User: The target is the DUF1311 domain-containing protein from Halomonas.

Target sequence: MNYIVGLILTFATLPAFASDTAQDCENAMSTMEINQCAQLELGTAEADMQRYLDAVLNEHEADAALVESIQQAQESWEGYRQAHCDAVYTQWRDGTIRGVMSLSCKKQLTQARTHTLWESFLVTMEGESLLPEPEH

Starting binder: MEDKEELWRNATPSLIAELNRDLKTGKLFFEAYEKKDPGKIFRFDTLEEMDKWLTEKVPGNEPLEFAVKHMVQEAKEVIELVKRQ

In silico complex, binder last:
């Protein structure tokens, strides 16, 4: 039970590095700038999805069968996201923007997954929820 | 083998765009075409003319409009690099 405490310190350092480099993404135009912005936006979407997933797993922690099923669904979804966005990368293979299109694909699927996790596992039968509806 | 040198090329899933140098005159020009009709190549003397042509091919498709804007910006950057040589 106390073994998880040591892992918490490892996660505390990652968000700080991601937030230290401000990029003006509203005015990004160069290939380098739009790639950096696409990476930042995906990272934000992934952090948000993880926050909702953690809440889902915590809310249902007393139901081990449900927790295991949700974790298996998450693993399968991760494989789906990769394969689908690889197809987008292939569709754009002749263009220099192909990496941005793949990253945008992953961001959109990740935002949709966050909403699905919230709707399926954090909203009560009366329509109340433990976290706000994701903004996407 | 050809009377032109390709300086830049980019694509969407349906469109090809190129920046070339005419080897006889040294002048820059653009070519673009639809992948489904590669024998029908359009030539432009300015970036603005090619931009208009590309943009007209993708109305209302937000990802493709973004890609066309990026292609045009990328070509502009190549023109600036070539001018500094």
């Amino acid at each position: 039970m106390n073994y998880i405490v040591g892992l918490i310190l490892t996660f505390a350092t990652l968000p700080a590095f991601a937030s230290d480099t401000a990029q003006d993404c509203e005015n990004a135009m160069s290939t380098m700038e739009i790639n950096q912005c696409a990476q930042l936006e995906l990272g934000t979407a992934e952090a948000d999805m993880q926050r909702y997933l953690d809440a889902v797993l915590n809310e249902h922690e007393a139901d081990a069968a449900l927790v295991e099923s949700i974790q298996q669904a998450q693993e399968s979804w991760e494989g789906y996201r990769q394969a689908h966005c690889d197809a987008v990368y292939t569709q754009w293979r002749d263009g220099t923007i192909r990496g941005v299109m793949s990253l945008s694909c992953k961001k959109q699927l990740t935002q949709a997954r966050t909403h699905t996790l919230w709707e399926s596992f954090l909203v009560t039968m009366e329509g109340e929820s433990l976290l706000p509806e994701p903004e996407h | 083998m050809e009377d032109k040198e390709e300086l830049w090329r980019n694509a969407t899933p349906s469109l090809i765009a190129e920046l070339n140098r005419d080897l006889k005159t040294g002048k820059l020009f653009f070519e673009a075409y639809e992948k489904k009709d590669p024998g029908k190549i359009f030539r432009f003397d300015t970036l603005e003319e090619m931009d208009k042509w590309l943009t007209e091919k993708v109305p209302g498709n937000e990802p493709l409009e973004f890609a066309v804007k990026h292609m045009v910006q990328e070509a502009k950057e190549v023109i600036e690099l070539v001018k500094r040589q």

All structures and outcomes here are computed predictions, not measurements.

I need a binder at least as good as this one. Its E74 hydrogen-bonds to the target's T31 and T96. Does E74Q clear that bar?

Advisor: No, it is predicted to fall far short, with no reliable placement on the target. Glutamine keeps glutamate's shape but loses the charge, so the threonine hydroxyls may need the carboxylate as their partner.

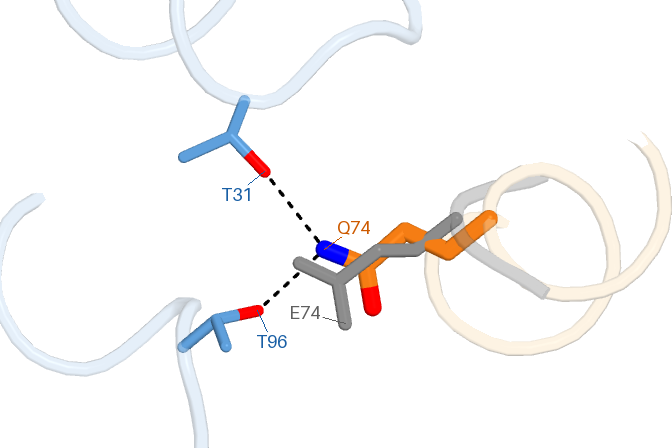
E74Q near the target's T31 and T96, with the old side chain gray, the new one orange and target residues blue. Throughout, dashed lines are the polar contacts of just the one model drawn; the discussion ignores those that don't recur across predictions.

User: The binder's H70 hydrogen-bonds to the target's T31 and rests against I34 and I97. Would H70T be expected to raise or lower binding?

Advisor: It is predicted to lower it. T70 still touches both isoleucines but loses the hydrogen bond. The binder's E77 now bonds to T31, while its F66 trades I97 for V100. Threonine probably fills this site less well than a ring.

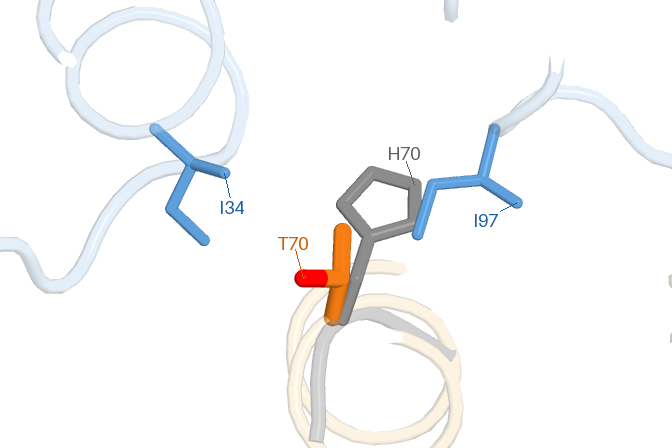
H70T near the target's I34 and I97, with the old binder laid onto the new pose.

User: The binder's A11 sits against the target's D94. What is the expected outcome of A11M?

Advisor: Greatly diminished binding is predicted, with no dependable bound arrangement. A long side chain may not fit where this strand meets the target's loop.

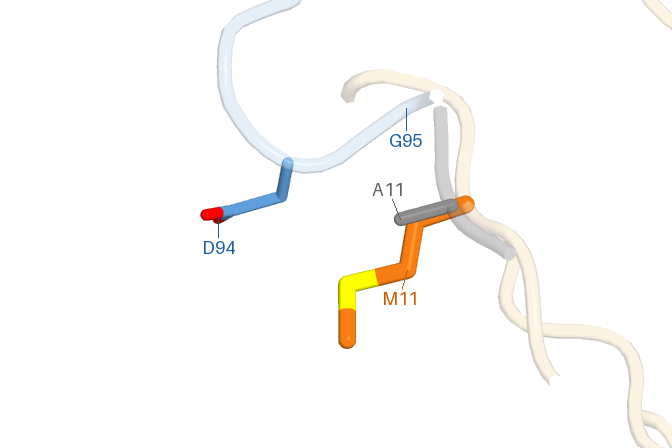
A11M beside the target's D94 and G95.

User: I'm tempted to drop E74S, which replaces the glutamate bonded to both threonines. Would I miss a better binder?

Advisor: No, predicted binding declines. S74 only grazes T31 and T96, and the binder's H70 also loses its bond to T31. Serine seems too short, though the contacts don't explain why it costs less than glutamine.

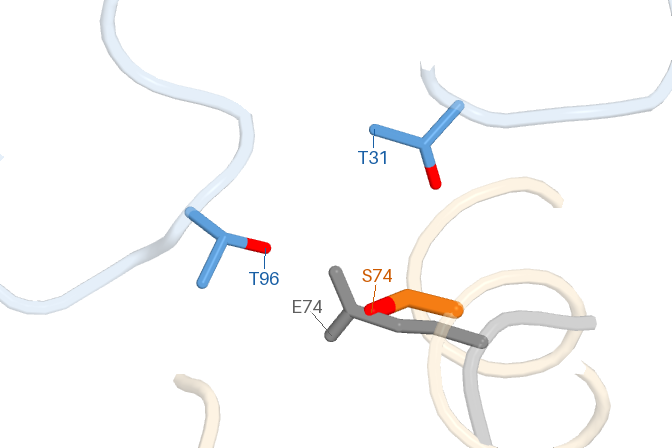
E74S near the target's T31 and T96.

User: The binder's L64 lies against the target's W92. Is L64E predicted to strengthen binding?

Advisor: Yes, it is. E64 still touches W92, and the binder's P63 joins it there. Glutamate's methylene groups may cover the ring while its charge faces water, although the contacts only partly explain the gain. This variant becomes the parent for further swaps.

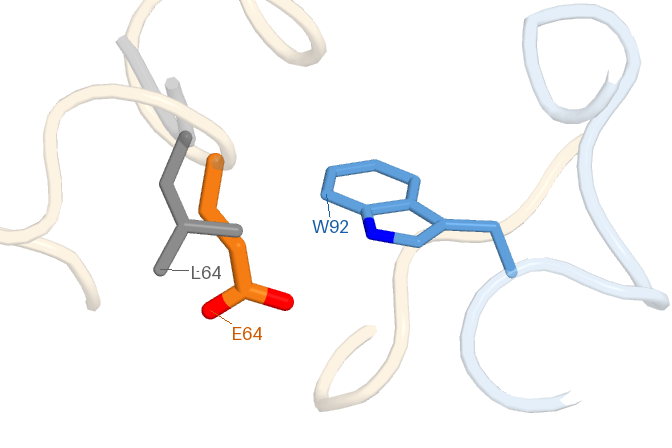
L64E beside the target's W92.

User: Would E74L, putting leucine in place of the threonines' partner, be expected to bind any differently from the parent?

Advisor: Yes, far more weakly in the prediction, which finds no convincing complex. Leucine's side chain cannot hydrogen-bond, presumably leaving those hydroxyls unsatisfied.

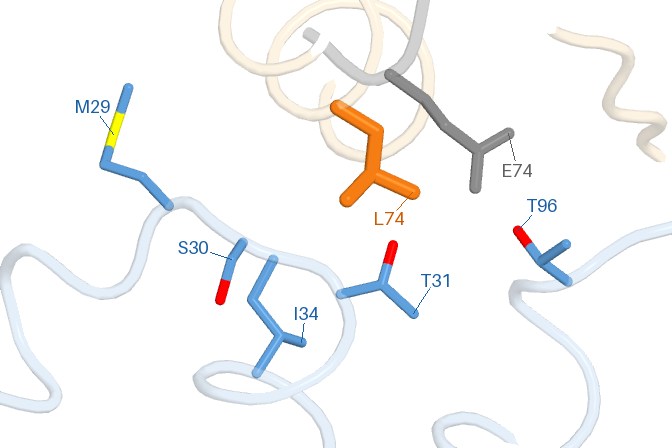
E74L among the target's M29, S30, T31, I34 and T96.

User: H70 bonds to T31 and touches I34 and I97. Does H70N at least match the parent?

Advisor: No, it is expected to fall well below it, and its position on the target is uncertain. Asparagine can hydrogen-bond but offers little nonpolar surface, which these isoleucines appear to need.

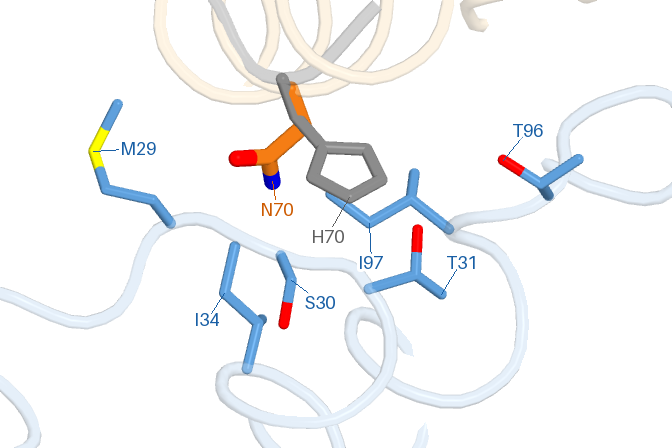
H70N laid onto the earlier design's pose, near the target's M29, S30, T31, I34, T96 and I97.

User: The binder's P63 touches the target's W92 and M101. Is P63D predicted to raise or lower binding?

Advisor: Neither; computed binding stays about the same. D63 keeps both contacts, suggesting that proline's ring is not essential. The parent keeps P63.

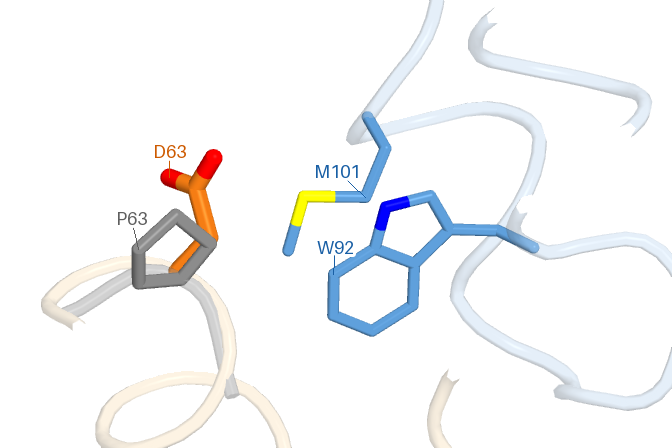
P63D beside the target's W92 and M101.

User: What should I expect from E74F, an aromatic ring where glutamate bonds to T31 and T96?

Advisor: A large predicted loss of binding, with no trustworthy docked structure. Phenylalanine cannot replace those bonds and may also crowd the site.

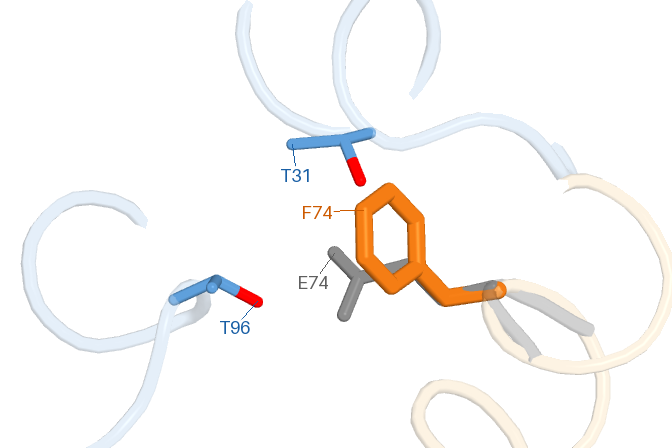
E74F laid onto the earlier design's pose, near the target's T31 and T96.

User: A11G removes the methyl group from the residue touching D94. Would skipping it mean missing a better binder?

Advisor: Yes, keep it; it is predicted to bind better. G11 forms a backbone-to-backbone hydrogen bond with D94, and the binder's I16 gains contact with that aspartate. Glycine probably lets the chains draw closer, consistent with methionine's poor showing. The parent is now A11G/L64E.

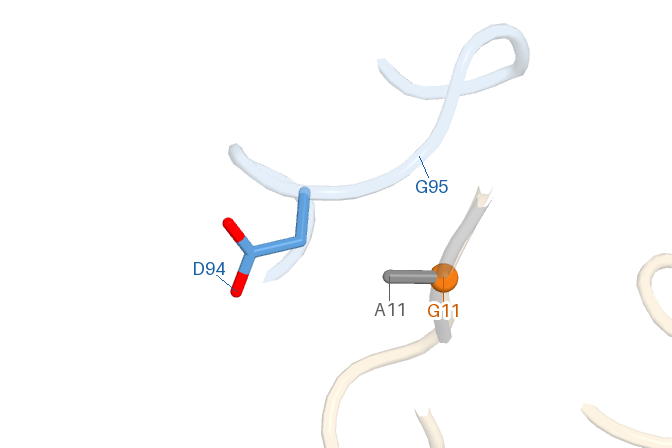
A11G beside the target's D94 and G95.

User: The binder's D51 has no lasting contact with the target. Is D51E expected to strengthen binding?

Advisor: No, it is probably neutral. E51 also stays clear of the target, so its extra length has little to act on. The swap is not kept.

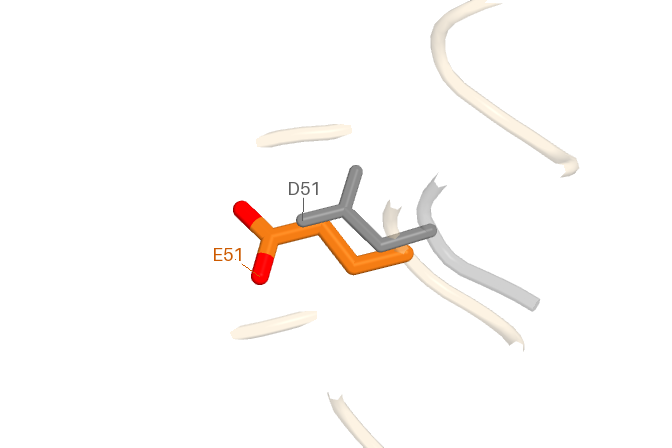
D51E, with no target residue close enough to draw.

User: The binder's R9 also lacks a steady target contact. Is R9Y predicted to bind any differently?

Advisor: No, essentially no differently in the model. Y9 touches and hydrogen-bonds to D94, but that may merely repay the cost of displacing water from the aspartate. R9 stays.

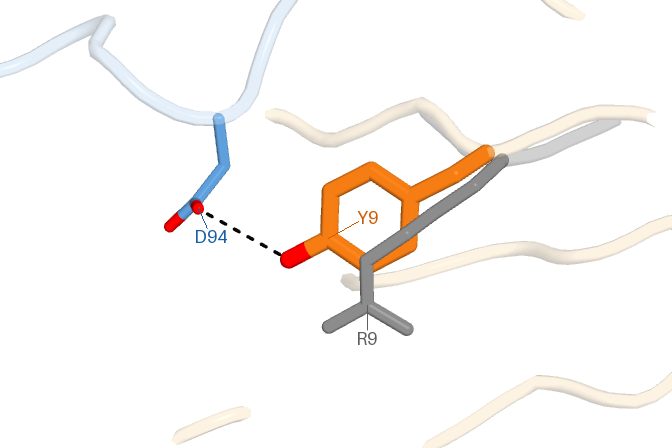
R9Y beside the target's D94.

User: H70Y replaces the histidine that bonds to T31 and touches both isoleucines. Is it at least as good as the parent?

Advisor: Yes, and it is predicted to surpass it. Y70 lies against the target's T31, I34, T96 and I97 and hydrogen-bonds to N35 instead of T31. In the binder, A67 gains contact with I97 and Q73 with S30, while E74 touches T31 but no longer bonds to it. The larger ring probably covers the nonpolar patch better while reaching a new polar partner. The parent becomes A11G/L64E/H70Y.

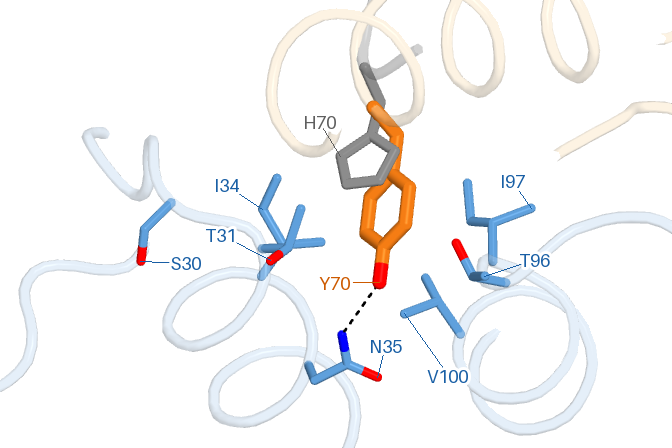
H70Y among the target's S30, T31, I34, N35, T96, I97 and V100.

User: E74 now touches both threonines and bonds only to T96. Would E74K be expected to raise or lower binding?

Advisor: It is predicted to lower it sharply. K74 touches only T31. New contacts from the binder's Y70 to V100 and E77 to S30 do not compensate. Losing T96 and reversing the charge are plausible causes.

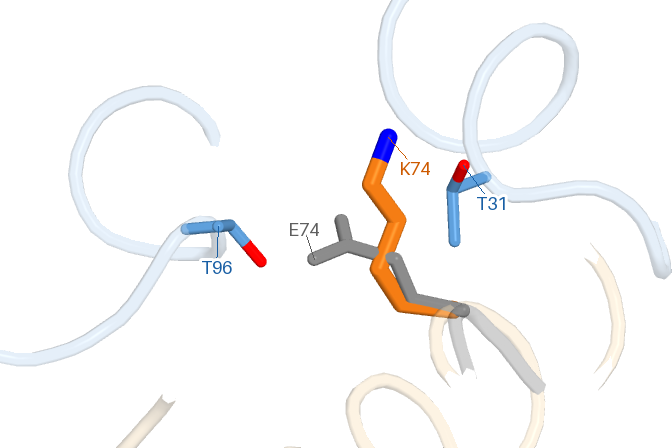
E74K near the target's T31 and T96.

User: What is the expected outcome of E74L in this parent, where glutamate holds that single bond to T96?

Advisor: Modelled binding is diminished, though less drastically than before. L74 touches both threonines without bonding to either. The improved interface elsewhere may cushion the loss, but glutamate stays.

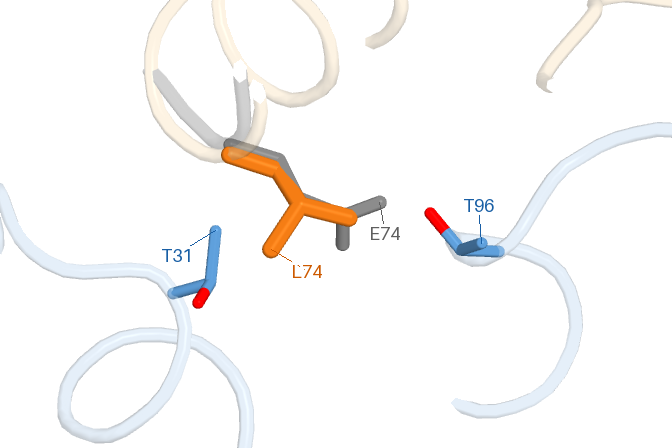
E74L near the target's T31 and T96.

User: The binder's E64 rests against W92. Would leaving out E64P mean missing a better binder?

Advisor: No, drop it; predicted binding declines. P64 has no persistent target contact. The binder's P63 also loses W92 and A67 loses I97, although F66 gains V100. Proline may lack the reach of leucine and glutamate, or distort this end of the helix.

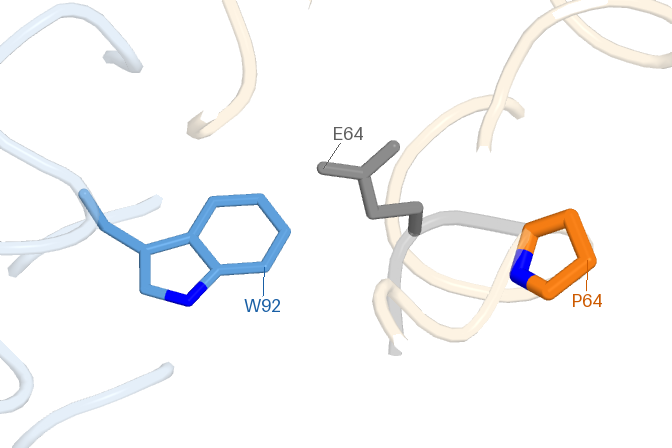
E64P near the target's W92.

User: Which design is best overall, and what does this target want?

Advisor: A11G/L64E/H70Y is predicted to bind far better than the start, with a confidently modelled interface.

Final binder: MEDKEELWRNGTPSLIAELNRDLKTGKLFFEAYEKKDPGKIFRFDTLEEMDKWLTEKVPGNEPEEFAVKYMVQEAKEVIELVKRQ

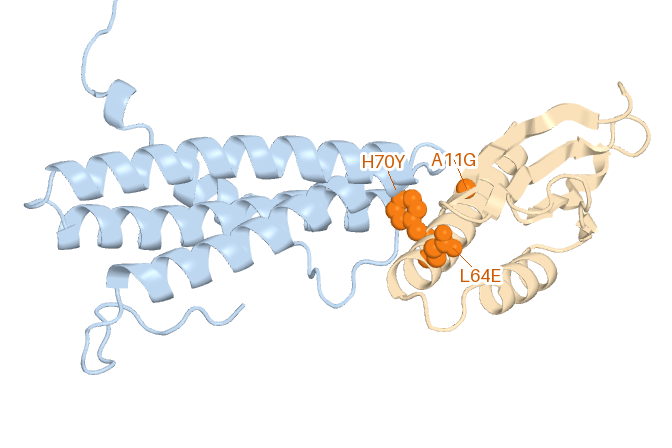
The final complex, with the target pale blue, the binder pale orange and side chains that differ from the start as orange spheres.

Along the target's D94–T96 loop, the predictions favor glycine at binder position 11, allowing a backbone hydrogen bond. The binder's N10 bonds to T96 and K35 forms a salt bridge with D94, though neither is varied here.

On the binder's helix, they favor tyrosine at 70, covering I34 and I97 while bonding to N35, and glutamate at 74, bonding to T96. Glutamate also does best at 64, where it joins the binder's T12, P13, P63 and A67 around the target's W92. Positions 9, 51 and 63 tolerate the swaps tried, without benefit.

The predictions argue against bulk at 11, small polar side chains at 70, proline at 64 and every tested replacement for E74, even the similarly shaped glutamine.